# Side-chain swaps in a nanobody against a Ruegeria STAS domain

The surface that the nanobody covers on this STAS domain-containing protein from Ruegeria is made of two helical stretches and their adjoining loops. It mixes exposed hydrophobic side chains with serines and accessible backbone groups.

Target sequence: MEINVIQHDGYAQLVVTGRIDSSTAPQFEGALIGQLDGATTSTLVDMTAVDFVSSAGLRVFLMGAKKVKGTAAQMILCAMNDNIRNVFKMSGFDRILSIADSLEDGVGQVSS

Starting nanobody: EVQLVESGGGLVQAGGSLRLSCVASGITYISNVAAWYRQPPGNERDWVATIMGAFTAYADSVKGRFTVSRDNAKNTLYLQMNSLEPEDTATYYCWDMEDLIWGQGTLVTVSS

Structure prediction before any mutation:
Amino acid sequence: MEINVIQHDGYAQLVVTGRIDSSTAPQFEGALIGQLDGATTSTLVDMTAVDFVSSAGLRVFLMGAKKVKGTAAQMILCAMNDNIRNVFKMSGFDRILSIADSLEDGVGQVSS
Amino acid sequence: EVQLVESGGGLVQAGGSLRLSCVASGITYISNVAAWYRQPPGNERDWVATIMGAFTAYADSVKGRFTVSRDNAKNTLYLQMNSLEPEDTATYYCWDMEDLIWGQGTLVTVSS
């Protein structure tokens, strides 16, 4: 798993590549929570190149959502492929997390 | 091969309670992420509740009335349904994330 942070005007973009599973979730948690902790701007989690999310990965996203709750900053996930969308839909996490259909839509949400 | 079997459905008057059970077959525990769904007559399956470890989440329409829980020693997922309303009438399904399988459903009918 690779994770890269791109800083933009008014938001950060976390580009995640590969699998978010029990072996990679600690790395993902460190990067995501580190970005969200004390953040004054929103974070866009770019899922374009993510091909797997396990229950360990879902837990990290839940931790991120809790971190931003009650703050002015948002955490928005975007650009999931169909398999990943189905995992979030079937687990009900699409009703718990902020998700945009595309990278472009996600950028629109964090920029407005 | 994991199979899920729901039970505990039936006919109940409005204001009543039912407890649904979902048992994974024989040799496998229900995974860390599991959910309840329901399908009202002639409608789509709707998410009801999700459990992941100690985390639980509920659809707005059932919050405060339904409680999801699990007993790992019995390999069983539960849905406690209180203050039932006619709109809760549906076939209830359990779903398991790791195996991506559904149970066969148990019918709950709430009469006015």

All structures and changes in binding described here are computed, and none has been checked by experiment. Residues are numbered sequentially along each chain, without an antibody numbering scheme. Each candidate carries swaps in the binder and is compared with the template, the best design so far.

## CDR2 and CDR3 contacts

A57R/E98D is predicted to be harmful. In the template, the binder's Ala57 (CDR2) rests against target Ile96, and its Glu98 (CDR3) hydrogen-bonds to target Ser55. The candidate cannot be placed reliably, so the effects of the two swaps are unresolved.

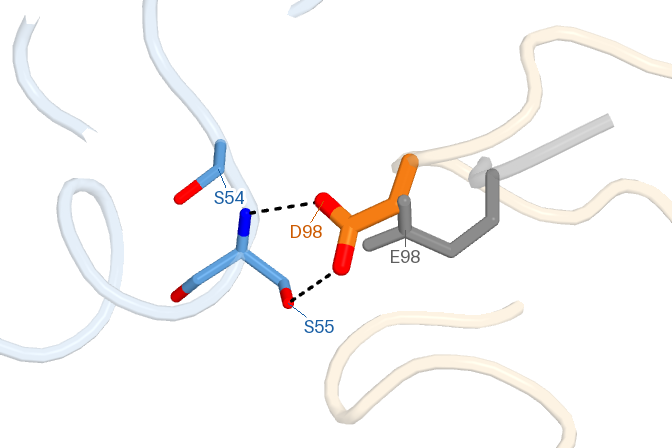
E98D near target Ser54 and Ser55, with the old side chain in gray, the new one in orange and target residues in blue. Only one of the repeated predictions is pictured each time, with dashes for its possible hydrogen bonds; the text goes by what most predictions agree on, which may be fewer bonds.

M52Q/W95I is much less likely to bind, by the model, and its pose is uncertain. The binder's Met52 (CDR2) had lain against target Leu58, Arg59, Leu62 and Phe93, and its Trp95 (CDR3) against target Met90 and Ser91. A polar amide and a smaller side chain may cover these largely nonpolar patches poorly.

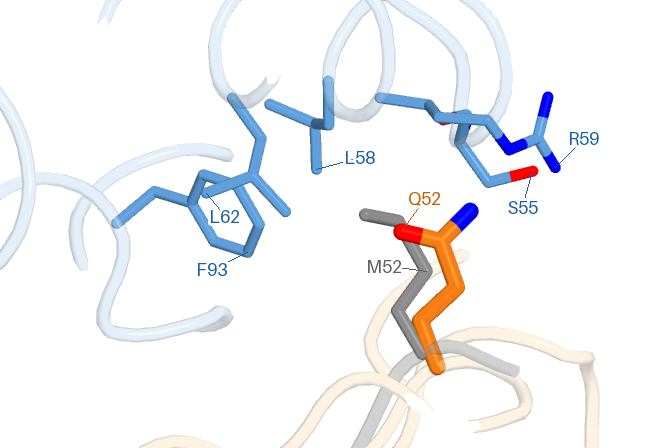
M52Q laid onto the earlier design's pose, with target Leu58, Arg59, Leu62 and Phe93.

A57R alone ranks lower, again without a dependable pose. It replaces the methyl group beside target Ile96 with a long, positive side chain that these surroundings may not accommodate.

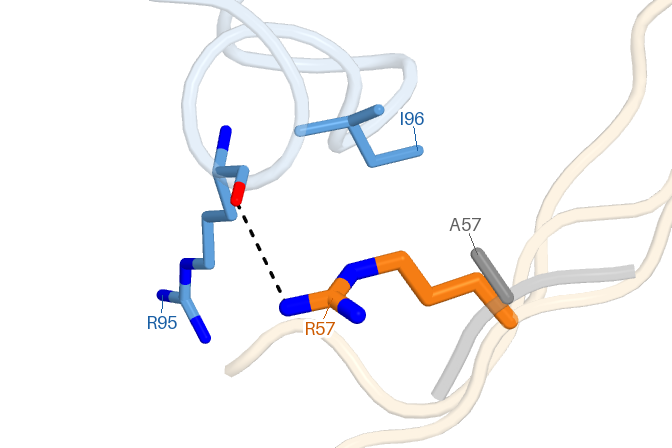
A57R beside target Arg95 and Ile96.

F55R is expected to reduce affinity. The binder's Phe55 (CDR2) covers target Leu62 and Ile96. The new pose is unclear, but a charged group is plausibly a poor substitute for a ring on this hydrophobic surface.

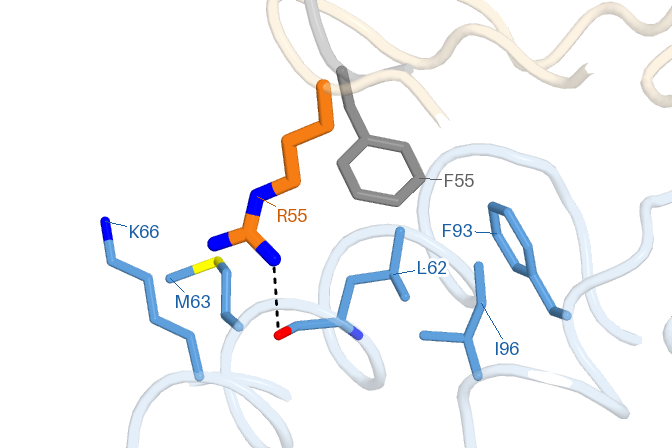
F55R with target Leu62, Met63, Lys66, Phe93 and Ile96.

## CDR1 and the sites around target Ser55 and Ser91

V33I is predicted to be harmless but no better, and the template stays. In CDR1, isoleucine keeps valine's contact with target Ser55 and also reaches target Leu58, with no evident benefit.

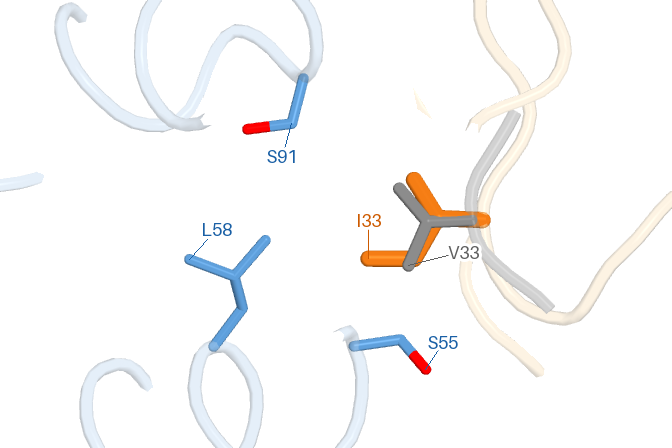
V33I with target Ser55, Leu58 and Ser91.

T50S/A57R ranks higher and becomes the template. The binder's Ser50 (CDR2) keeps threonine's hydrogen bond to the backbone of target Ser91 and adds contact with target Phe93. Binder Arg57 still touches target Ile96, but also lies against target Phe93 and bonds to the backbone of target Gly92, despite the like charge of target Arg95 nearby. Elsewhere, binder Val33 reaches target Ser91 and Phe93 and binder Met97 reaches target Val87, while some framework contacts lapse.

Because A57R alone ranks lower, the arginine appears to depend on Ser50, perhaps because losing a methyl group lets CDR2 settle differently. T50S is not tested alone.

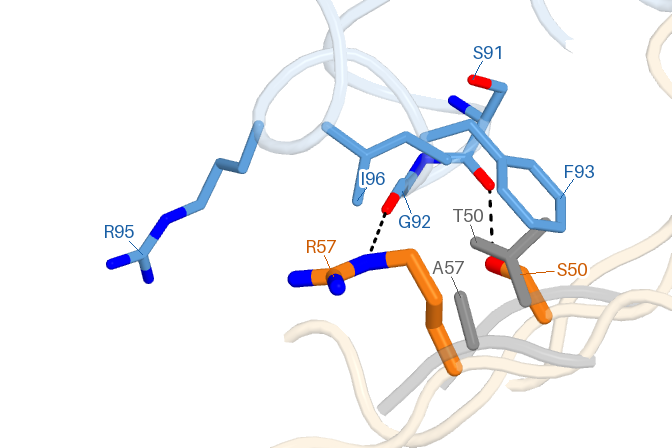
T50S/A57R against target Ser91, Gly92, Phe93, Arg95 and Ile96.

S31A/W95D is predicted to be very harmful, and no reliable pose emerges. The binder's Ser31 (CDR1) only grazed target Ser55, whereas its Trp95 covered target Met90 and Ser91. Trading that ring for a small carboxylate is the likelier cause, though the swaps are not separated.

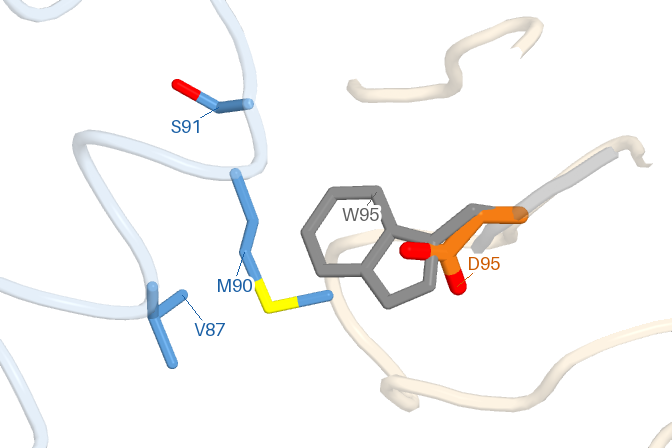
W95D laid onto the earlier design's pose, with target Val87, Met90 and Ser91.

A34L/E98D is expected to enhance affinity, and both swaps are carried forward. Binder position 34 (CDR1) makes no lasting target contact as either residue. Where Glu98 bonded to target Ser55, the shorter Asp98 sits against that serine and bonds to its backbone as well. Binder Asn32 also gains hydrogen bonds there. A closer polar fit may explain the gain, but an indirect contribution from Leu34 cannot be excluded.

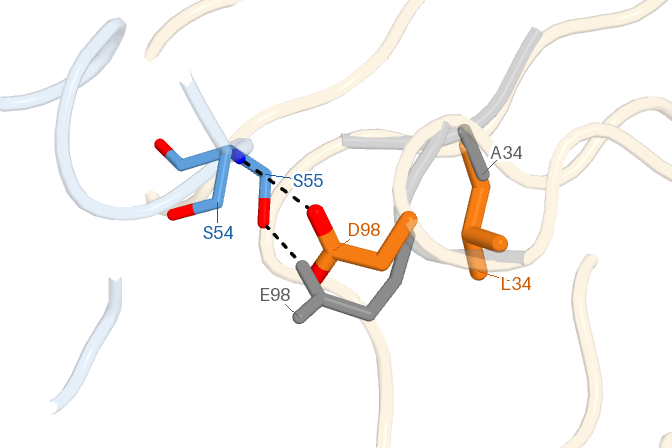
A34L/E98D, with target Ser54 and Ser55.

N32P/F55W ranks lower. Proline in CDR1 still touches target Ser55 but loses asparagine's hydrogen bonds, having neither a backbone NH nor a polar side chain. The binder's Trp55 extends its predecessor's contact with target Phe93 to target Leu62, Lys66 and Ile96. The wider coverage may fail to offset the lost bonds, or may itself fit poorly.

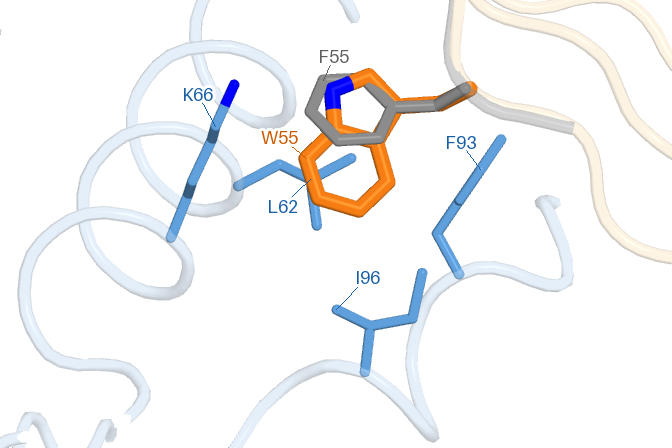
F55W with target Leu62, Lys66, Phe93 and Ile96.

## The target's Ser91–Phe93 segment and its neighbors

S31T/S50I is predicted to reduce affinity sharply. The binder's Thr31 remains peripheral, brushing target Ser55 and Arg59. Its Ile50 touches target Ser91 and Phe93 but lacks the hydroxyl that bonded to the target backbone, a probable source of the decline. Binder Asn32 also loses its hold on target Ser55, and a new salt bridge from binder Asp46 to target Arg95 does not compensate.

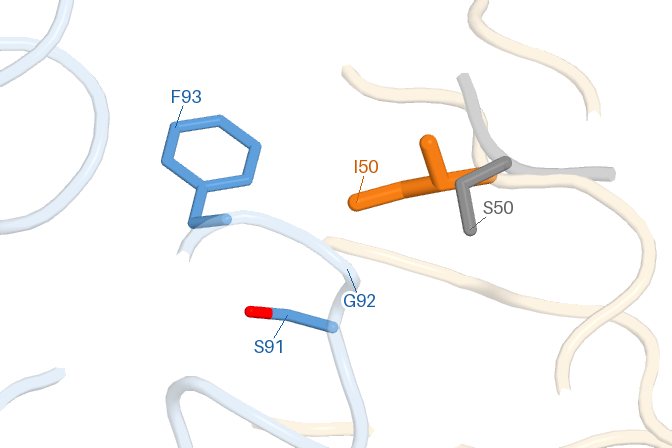
S50I with target Ser91, Gly92 and Phe93.

S50H/F55Y ranks far lower, with an uncertain pose. Both binder positions had touched target Phe93. Histidine may be too bulky where serine bonded to the backbone of target Ser91, and the effect of tyrosine's added hydroxyl cannot be distinguished.

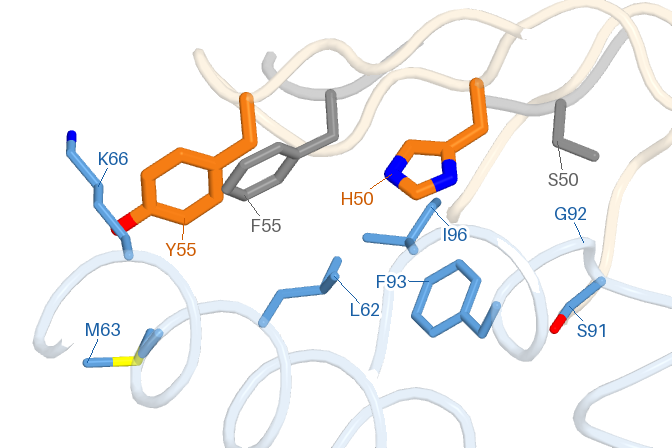
S50H/F55Y with target Leu62, Ser91, Gly92, Phe93 and Ile96.

By the model, V33H/M97I is much less likely to bind, and it cannot be positioned reliably. The binder's Val33 had fitted against target Ser55, Ser91 and Phe93, and its Met97 (CDR3) against target Ser55, Leu58 and Val87. A polar ring at the first position or a branched, less flexible chain at the second could disrupt that fit.

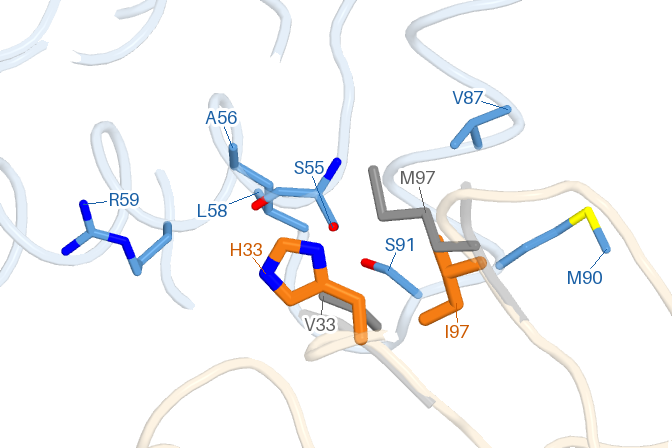
V33H/M97I laid onto the earlier design's pose, with target Ser55, Leu58, Val87 and Ser91.

I51L/W95R is predicted to be strongly harmful and gives no trustworthy pose. The binder's Ile51 (CDR2) had only slight contact with target Phe93, while the other swap removes the ring over target Met90. Every candidate lacking binder Trp95 falls steeply, which suggests that the ring matters, although each carries a second swap.

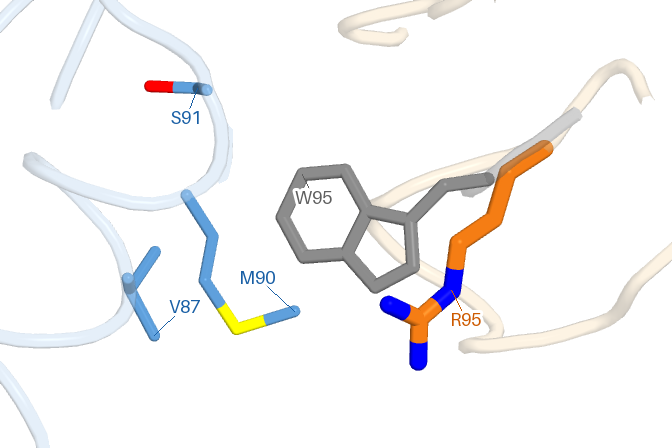
W95R with target Val87, Met90 and Ser91.

S50T/M97N also ranks far lower, its pose unresolved. Binder Asn97 is shorter and more polar than the methionine that reached target Leu58 and Val87. The candidate also restores the binder's Thr50/Arg57 pairing, which ranked lower earlier, so either swap could be responsible.

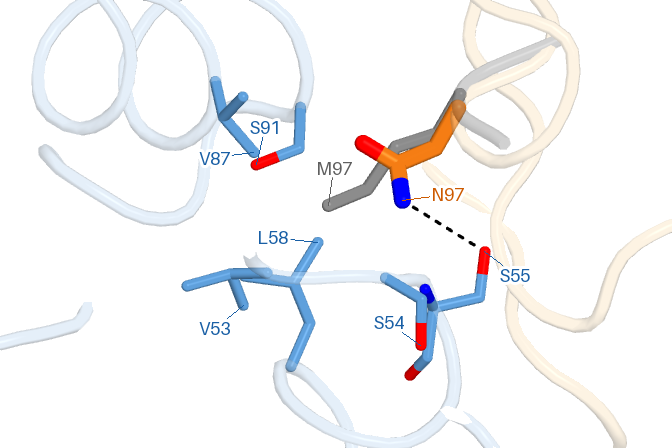
M97N with target Ser55, Leu58, Val87 and Ser91.

## The target's Ser54–Leu62 stretch

D98Q/L100I is expected to reduce affinity greatly. The binder's Gln98 makes no steady contact where aspartate bonded to target Ser55, and its Asn32 loses a backbone bond to the same serine. Binder position 100 (CDR3) merely skims target Val87 before and after, which points to the lost aspartate as the likelier cause.

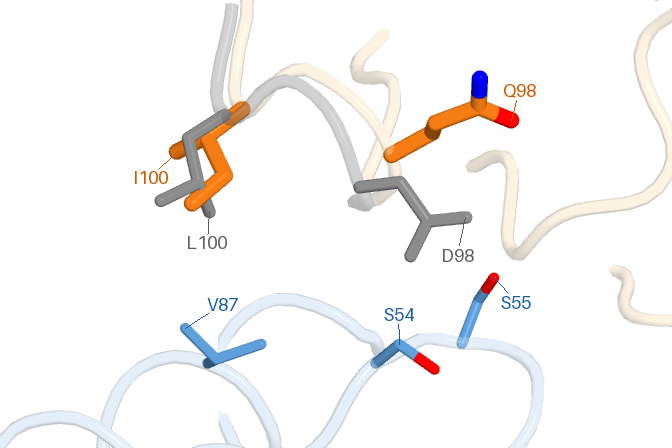
D98Q/L100I with target Ser54, Ser55 and Val87.

M52L is predicted to be helpful and enters the template. Leucine keeps methionine's contacts with target Arg59 and Phe93, and touches target Leu58 instead of Leu62. Binder Asn32 lets go of target Ser55, but the backbone of binder Val33 now bonds to it, and binder Met97 regains target Ser54. A compact hydrophobic side chain may seat this region better.

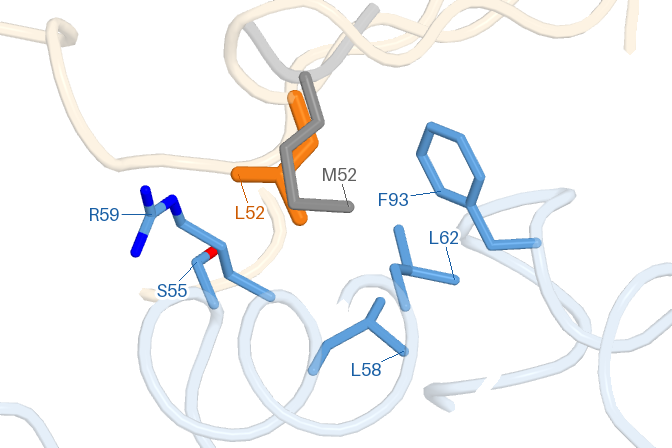
M52L with target Leu58, Arg59, Leu62 and Phe93.

S31G/D98I ranks much lower and lacks a reliable pose. The binder's Ser31 had only brushed target Ser55 and Ala56, whereas its Asp98 lay against target Ser54 and bonded to target Ser55. Isoleucine's side chain cannot make those bonds, and glycine may also loosen CDR1.

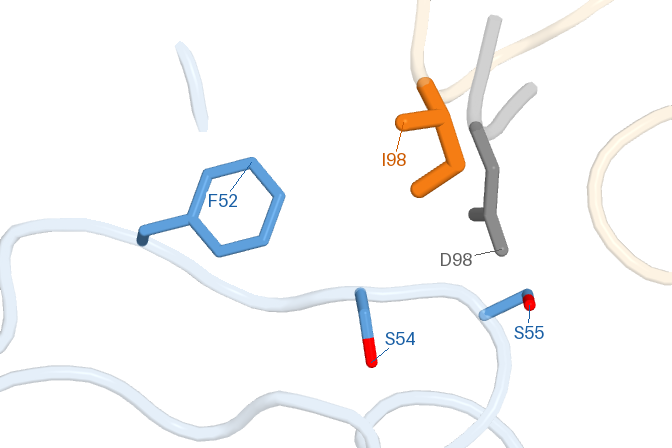
D98I with target Phe52, Ser54 and Ser55.

## The complete interface

The best design combines A34L/T50S/M52L/A57R/E98D. It ranks far higher than the starting nanobody, and its interface is predicted with confidence.

Final nanobody: EVQLVESGGGLVQAGGSLRLSCVASGITYISNVLAWYRQPPGNERDWVASILGAFTRYADSVKGRFTVSRDNAKNTLYLQMNSLEPEDTATYYCWDMDDLIWGQGTLVTVSS

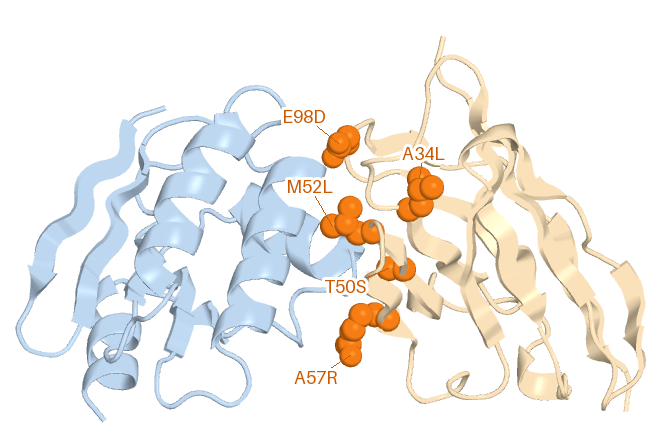
The final complex, with the target in pale blue, the binder in pale orange and side chains that differ from the start as orange spheres.

The predictions favor a hydrophobic center held by precise hydrogen bonds. On the polar side, they favor a short carboxylate at binder position 98 for target Ser55, and a small hydroxyl at position 50 for the backbone of target Ser91. Arginine at position 57 reaches the backbone of target Gly92, but is favored only alongside Ser50.

On the nonpolar side, the binder's Val33, Leu52 and Phe55 surround target Phe93, with leucine preferred to methionine at position 52. Its flexible Met97 spans target Leu58 and Val87. Its large Trp95 ring covers target Met90, supported by framework Tyr37 and Trp102.

The predictions argue against arginine at binder position 55 and, less directly because the swaps come in pairs, against bulk at 50, polar side chains at 52 or 97, and loss of Trp95 or Asp98. Touching more of the target does not by itself improve a design's rank.